Shaping a minibinder against a cotton phosphotransfer protein

A single histidine stands out in the sequence of this target, a histidine-containing phosphotransfer protein from cotton (Gossypium). It sits on a helix at the edge of the surface covered by a 91-residue minibinder.

Target sequence: MYFKDSTAFLETIEEAMKTIPIDSIIVDNILHQLKGSSASVGANKVLKEVNKITRQVLGKGNLEGTKASILKLRKEYDSFKAKLEPYFQANSVAQVK

Starting binder: SKKEKKEAVKFLESIGFYLESKDKEDGGIQFRLDDEDIPPLGVYLNYKYEGYDEKLYYMKADEGPALLFKSLKLLIDYLKIVFLDDEEEEQ

The predicted pose of the binder on its target:
Amino acid sequence: MYFKDSTAFLETIEEAMKTIPIDSIIVDNILHQLKGSSASVGANKVLKEVNKITRQVLGKGNLEGTKASILKLRKEYDSFKAKLEPYFQANSVAQVK
Amino acid sequence: SKKEKKEAVKFLESIGFYLESKDKEDGGIQFRLDDEDIPPLGVYLNYKYEGYDEKLYYMKADEGPALLFKSLKLLIDYLKIVFLDDEEEEQ
Repeated sequence: MYFKDSTAFLETIEEAMKTIPIDSIIVDNILHQLKGSSASVGANKVLKEVNKITRQVLGKGNLEGTKASILKLRKEYDSFKAKLEPYFQANSVAQVK
Repeated sequence: SKKEKKEAVKFLESIGFYLESKDKEDGGIQFRLDDEDIPPLGVYLNYKYEGYDEKLYYMKADEGPALLFKSLKLLIDYLKIVFLDDEEEEQ
């Protein structure tokens, strides 16, 4: 659940960044969902990058900085997924909406 | 089990959680982590959860899903993985 949904969220953000100007409403909505779900699973490094991007989008900040933060977010998410997705499966960790 | 509970509480406090409430009827204990950078995260020990006959251990942030564990040990072990730095480069 978390990994499938978050992979899709990341793909949506990455696609949204290809359009200038960035649709900040779409991106902010996705970041909000990632923030809650990442906090619930303890993906703290992912959450740190989500917060960074959120501040950059809200502040109409540096596009280069935003792109760099999205690349870091992908890196941190991929690392968390590689480590913890097998743990979820091996230990029958249940997620309930 | 009383000893395990005390050790779990000490660990939770060491990573920033504080006791928020106790349920006297069910014996459940709720801890909470407040942080300026994350949604408040709750940790619930020995609580009944809808759809389950036995009491469980779970963690949940506002607006996020609940993550359910069969035992106190499983929950605490998971928290150690995600809250403690398990990569040397972060030191």

The binder lays loops across the target helix carrying H32 and S40, pairs a strand with target A94 to V96, and rests its second helix against target L84, Y87 and F88. All structures and outcomes here come from computer prediction, and none from experiment. Every mutation is in the binder, and each variant is compared with the working design, the best so far.

What do M59N, G64N, P65R and K70R do together? M59 packs on target V41, and P65 on target S37 and S40, while G64 and K70 only graze the target.

Prediction: binding is reduced. N64 reaches target K97 and R70 hydrogen-bonds to the target backbone at N91, but N59 loses V41 and R65 keeps only its packing on S40. The new contacts may not repay the lost ones.

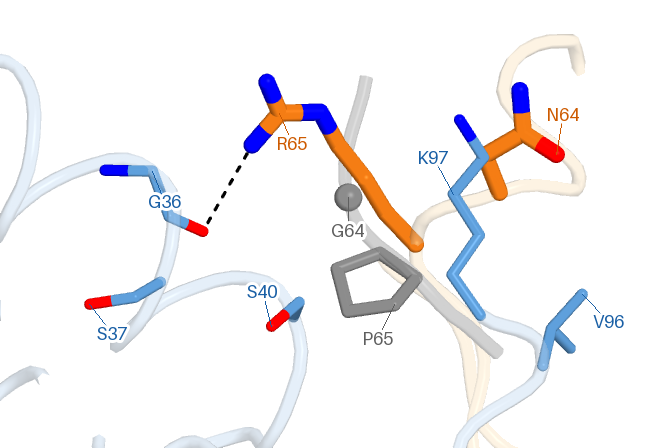
P65R and G64N near target S37, S40 and K97, with the old binder laid onto the new pose (old side chains gray, new ones orange, target blue). The close-ups each come from a single predicted structure, whose polar contacts are dashed; the text counts only contacts that most of the models share.

What about Y49F? The tyrosine sits in a loop and packs on target V96.

Prediction: binding is essentially unchanged, and the tyrosine stays. F49 also packs on V96, suggesting that the hydroxyl adds little.

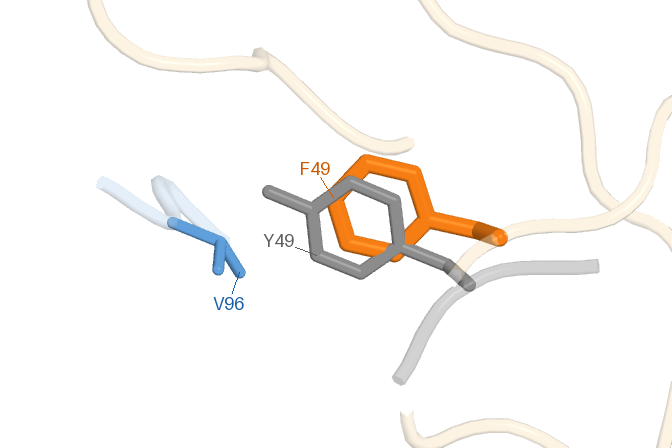
Y49F beside target V96.

How do V82E and D86E fare? V82, on the second helix, packs on target G42, F80 and L84, and D86 forms a salt bridge with target K83.

Prediction: the pair impairs binding. E82 hydrogen-bonds to the target backbone at N44 but gives up G42 and L84, and E86 loses the salt bridge. A carboxylate probably suits this nonpolar patch poorly, though either mutation could be responsible.

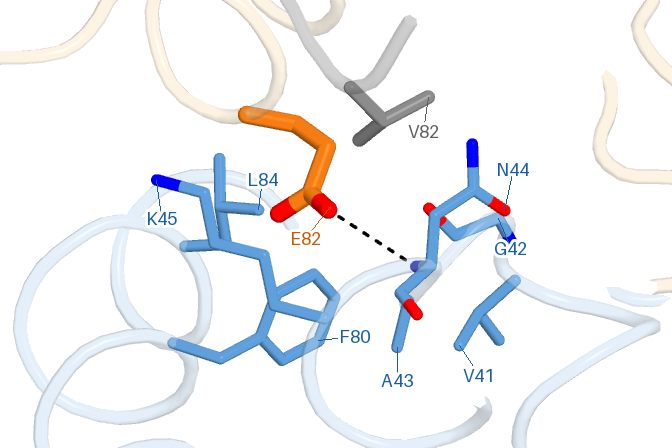
V82E among target G42, N44, F80 and L84.

What follows from A61N, D62L, P65T and D86M? A61 and P65 pack on target S40 and make backbone hydrogen bonds to it. D62 has no lasting contact, and D86 pairs with target K83.

Prediction: binding is reduced. N61 only brushes the target, T65 moves to target Q95, and L62 finds no partner. M86 trades the salt bridge for packing on target K45. The loop seems to lose its seat on S40.

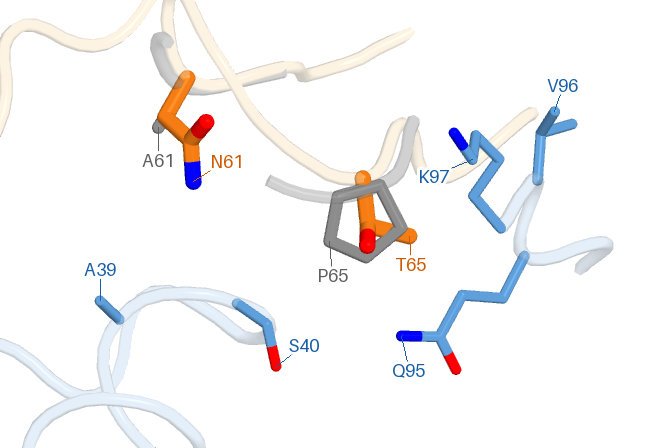
P65T and A61N near target A39, S40 and Q95, with the old binder laid onto the new pose.

What happens with Y49Q, A66G, L67Y and V82Q? Y49 packs on target V96, and A66 pairs with its backbone. L67 fits among target V41, F88, V93 and Q95, and V82 covers target G42, F80 and L84.

Prediction: binding is impaired, and the binder has no reliable placement from which to read contacts. Glycine generally weakens strands and the glutamines make nonpolar contacts polar, so there are several plausible causes.

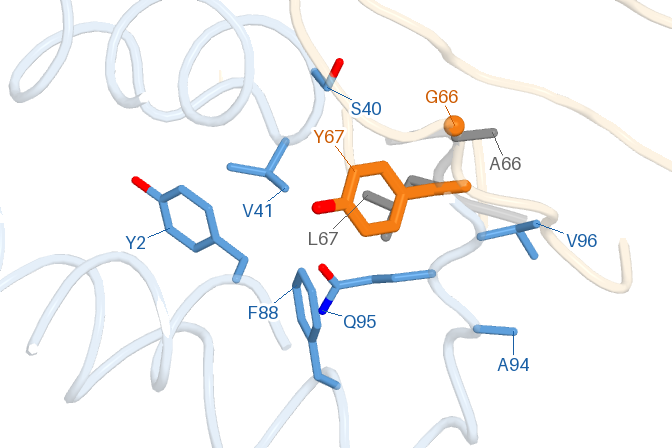
L67Y and A66G near target V41, F88 and V96, with the variant laid onto the earlier design's pose.

And L67K with L68W? Next to L67 in its nonpolar pocket, L68 pairs with the target backbone at A94 and packs on target A94 and V96.

Prediction: binding falls sharply, and the complex has no dependable arrangement. Placing a charge and a bulky ring side by side may disrupt the paired strand.

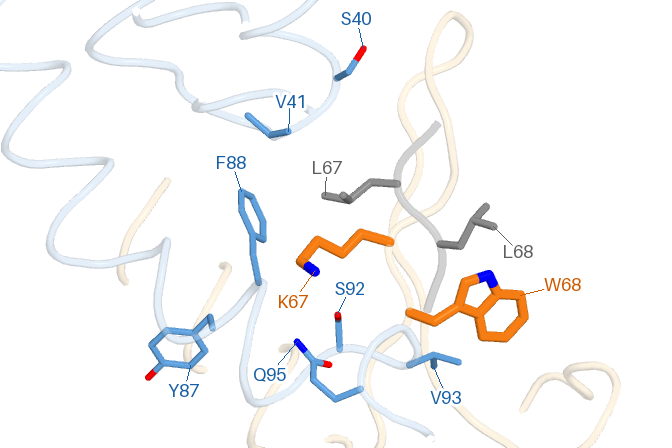
L67K and L68W near target V41, F88, V93 and Q95.

What does A66T do alone? The alanine hydrogen-bonds, backbone to backbone, with target V96.

Prediction: this mutation improves binding and enters the working design. T66 keeps the pairing and adds packing on V96. Threonine branches at its first side-chain carbon, a shape that favors strands, which may also help. Binder L41 now packs on target S40, while A61 and P65 give up some contacts there.

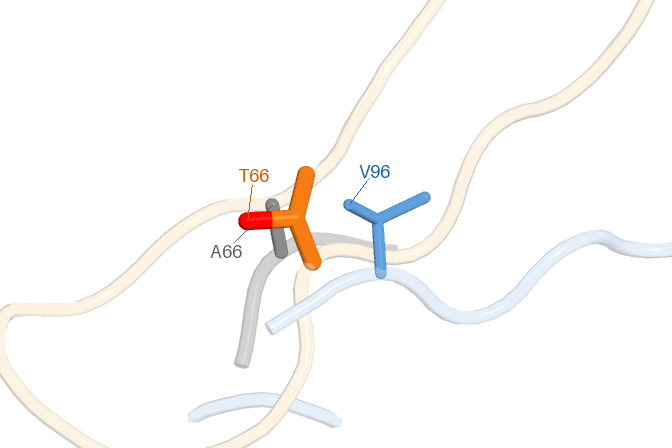
A66T beside target V96.

How about I38R with L74I? I38 packs on target L47 from a loop. L74, on the second helix, packs on target N91 and makes a backbone hydrogen bond to target Y87.

Prediction: binding is improved, and both mutations carry forward. R38 still packs on L47 and adds hydrogen bonds to target N44 and the backbone of target A39. Arginine seems suited to this mixed surface, with a greasy stem and a polar tip. I74 adds packing on Y87, so the credit cannot be divided.

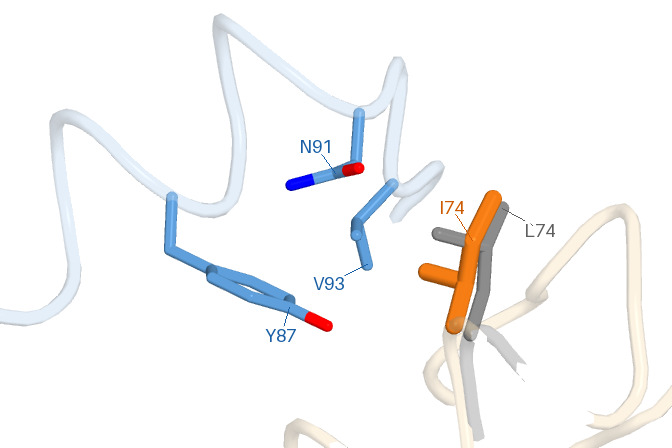
L74I near target Y87, N91 and V93.

What comes of T66V and V82I? T66 pairs with and packs on target V96. V82 now packs on target G42 and L84, with a backbone hydrogen bond to target N44.

Prediction: binding is reduced. Both replacements keep these contacts, and I82 adds target F80. Binder L41 and A61 stop packing on target S40, but P65 starts, so the contacts offer no clear explanation.

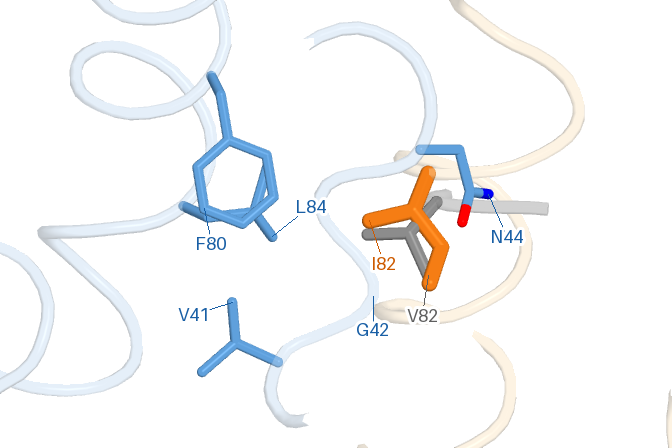
V82I among target G42, N44, F80 and L84.

Where do D37S, Y49F, V82F and F83L lead? D37 makes a backbone hydrogen bond to target N51, and Y49 touches target V96. V82 packs on target G42 and L84, and F83 on target N44.

Prediction: the set greatly impairs binding. S37 loses its bond, and F82 shifts toward target F80 and K83 while L83 takes over G42. Binder R38 loses its bond to target A39. The larger ring at 82 may displace the helix; Y49F, neutral alone, is a less likely cause.

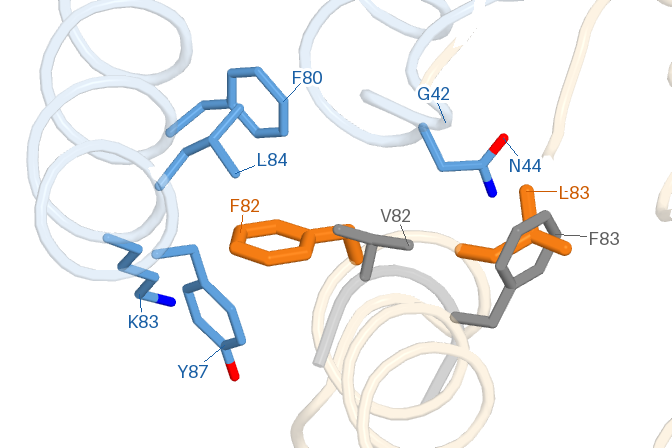
V82F and F83L near target G42, N44, F80, K83 and L84.

Does D62E matter? This loop aspartate has no persistent contact with the target.

Prediction: binding is about the same, so the working design keeps D62. The glutamate has the same charge and likewise finds no partner.

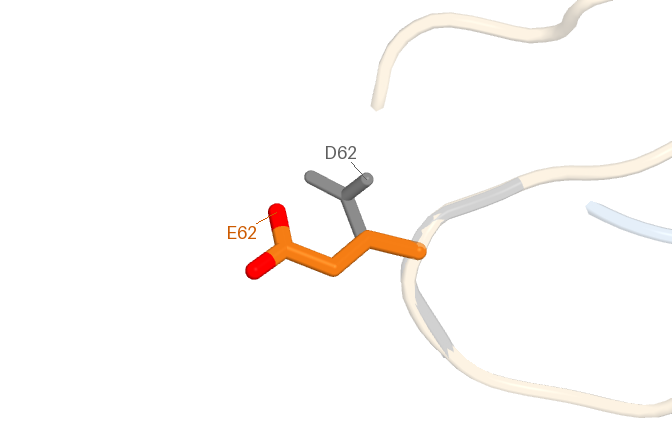
D62E, with no target residue near enough to draw.

What is the effect of E63N, I74N, V82T and D86E? E63 hydrogen-bonds to target H32, I74 packs on target Y87 and N91, and V82 on target G42 and L84. D86 now forms its salt bridge with target K45.

Prediction: binding is weakened. N63 loses the histidine, N74 loses both partners, and E86 packs on K45 without a salt bridge. T82 keeps the valine's contacts, so the cost more likely comes from the other mutations.

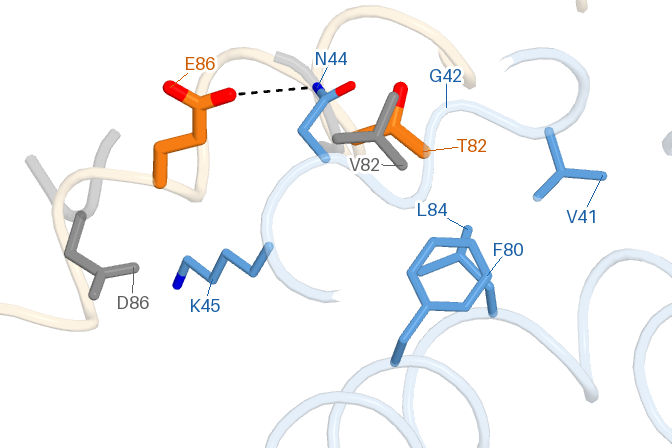
V82T and D86E near target G42, N44, K45 and L84.

What if E63Q, L67W, L68H and I81V are combined? E63 bonds to target H32, the leucines line the target's strand, and I81 packs on target K83, L84 and Y87.

Prediction: binding is much reduced, with no trustworthy placement of the binder. Tryptophan may overfill the pocket at 67, though no mutation is isolated here.

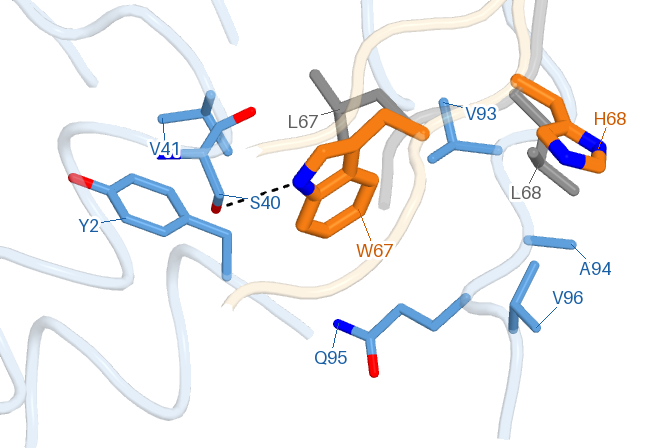
L67W and L68H near target V41, V93, A94 and V96.

How do P65N and L67K behave? P65 packs on target S37 and V41 and makes a backbone hydrogen bond to target S40. L67 touches target V41, F88, V93 and Q95.

Prediction: binding suffers a large loss. N65 keeps the bond to S40 but packs on target V96 instead, and K67 loses V41. Lysine's stem can reach the remaining partners, but its charge is probably costly in so nonpolar a spot.

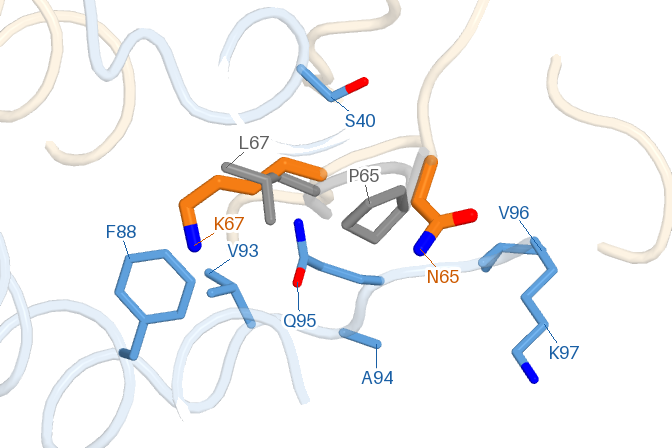
L67K and P65N near target S40, F88, V93, Q95 and V96.

What about P65N, T66M, L67Y and L68W? This stretch runs from the contact with target S40 through the pairing with target V96 and A94.

Prediction: binding is reduced. The backbone bonds survive, and M66 still packs on V96. Y67 swaps target V93 for S40, while W68 no longer packs on A94 or V96. Larger side chains apparently fit this strand less well.

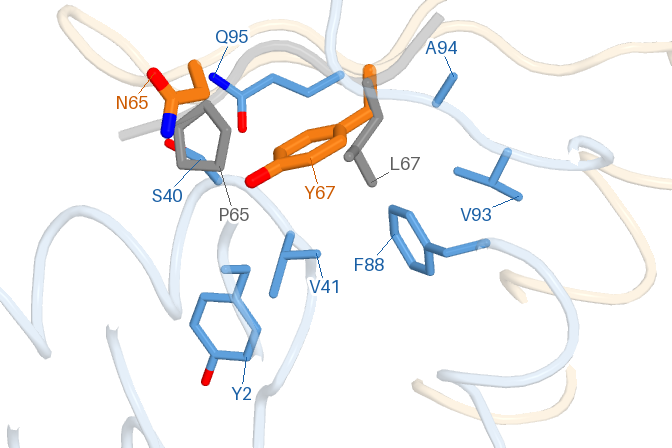
L67Y and P65N near target S40, V41, F88 and Q95.

What do A61F and L68I bring? A61 packs on target S40, and L68 on target A94 and V96.

Prediction: binding is strongly impaired. F61 spreads onto target V41 and G42, I68 loses its packing on A94, and the binder shifts. Binder D37 and R38 lose their hydrogen bonds to the target, perhaps because the added ring pushes the binder out of place.

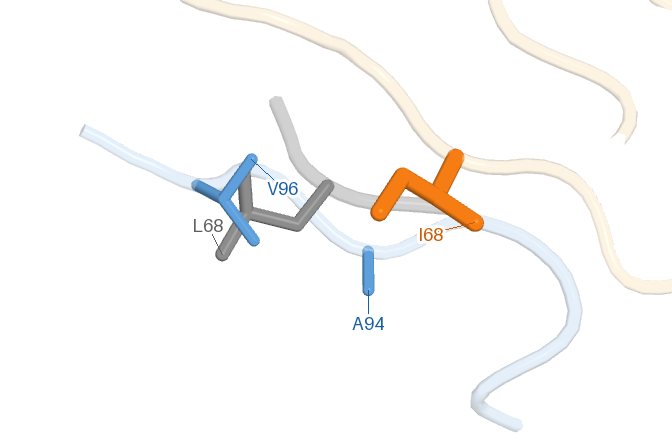
L68I beside target A94 and V96.

How do E63M, Y78F, I81A and V82I turn out? E63 bonds to target H32. Y78 packs on target L84, Y87 and F88 and hydrogen-bonds to the target backbone at V41. I81 and V82 also pack on L84.

Prediction: together they impair binding. M63 trades H32 for target G36, F78 has no hydroxyl to offer V41, and A81 loses its packing, while I82 keeps the old contacts. Lost hydrogen bonds and thinner packing probably both contribute.

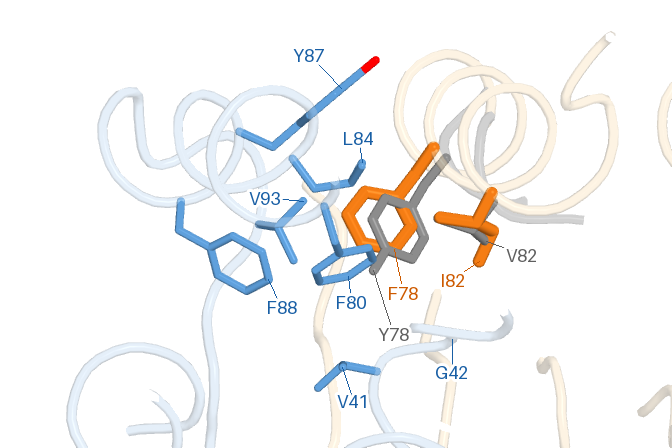
Y78F and V82I near target V41, G42, L84, Y87 and F88.

What results from V9I, L19V, D62E and K70P? None of the old residues holds a lasting target contact; K70 lies just past the paired strand.

Prediction: binding is improved, and all four join the working design. Only P70 gains a contact, with target S92, while binder L67 loses target V93. Proline may stiffen the loop, but I9 and V19 could act through the binder's fold. D62E alone made no difference.

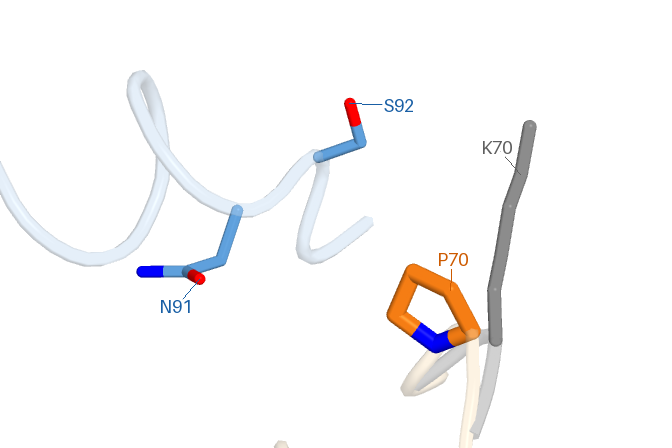
K70P beside target N91 and S92.

And L41P with E88D? Binder L41 sits in a strand and packs on target S40, while E88 has no stable contact.

Prediction: binding drops steeply. P41 only grazes target A39, D88 remains free, and binder R38 loses its bond to A39. Proline lacks a backbone NH and tends to distort strands, making it the likelier cause.

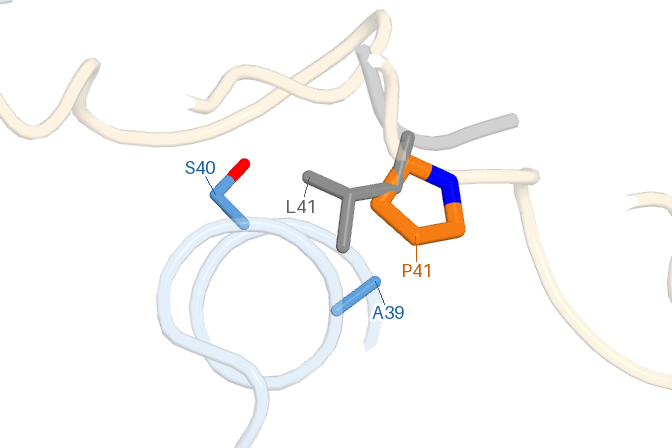
L41P near target A39 and S40.

The best design overall carries V9I, L19V, I38R, D62E, A66T, K70P and L74I. Its predicted binding is far better than at the start, and its interface is modelled with confidence.

Final binder: SKKEKKEAIKFLESIGFYVESKDKEDGGIQFRLDDEDRPPLGVYLNYKYEGYDEKLYYMKAEEGPTLLFPSLKILIDYLKIVFLDDEEEEQ

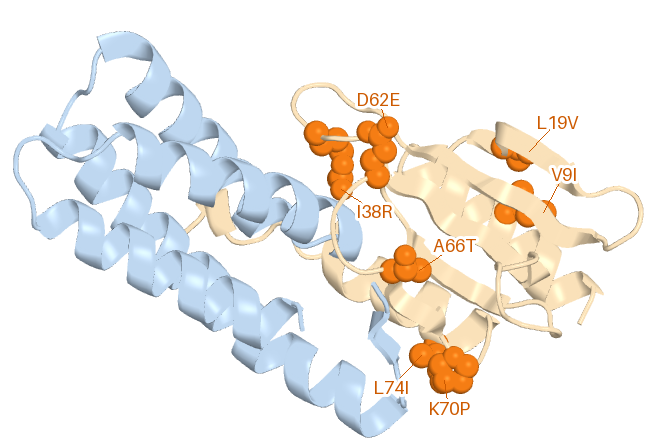
The final complex, with the target pale blue, the binder pale orange and side chains that differ from the start as orange spheres.

The predictions favor a binder that pairs with the target's strand at A94 to V96, using threonine at binder position 66 and leucines at 67 and 68. Every variant replacing either leucine fares worse, though always alongside other mutations. On the second helix, they favor I74, I81 and V82 against the target surface around L84 and Y87, with Y78 supplying both a ring and a hydrogen bond to target V41.

Around target S40, the favored binder residues are a small A61, P65 and a nonpolar L41. At the rim, R38 combines packing on target L47 with hydrogen bonds to target A39 and N44, and P70 rests on target S92. The predictions argue against charge at binder positions 67 and 82, bulky rings at 61, 67, 68 and 82, and proline within the strand at 41.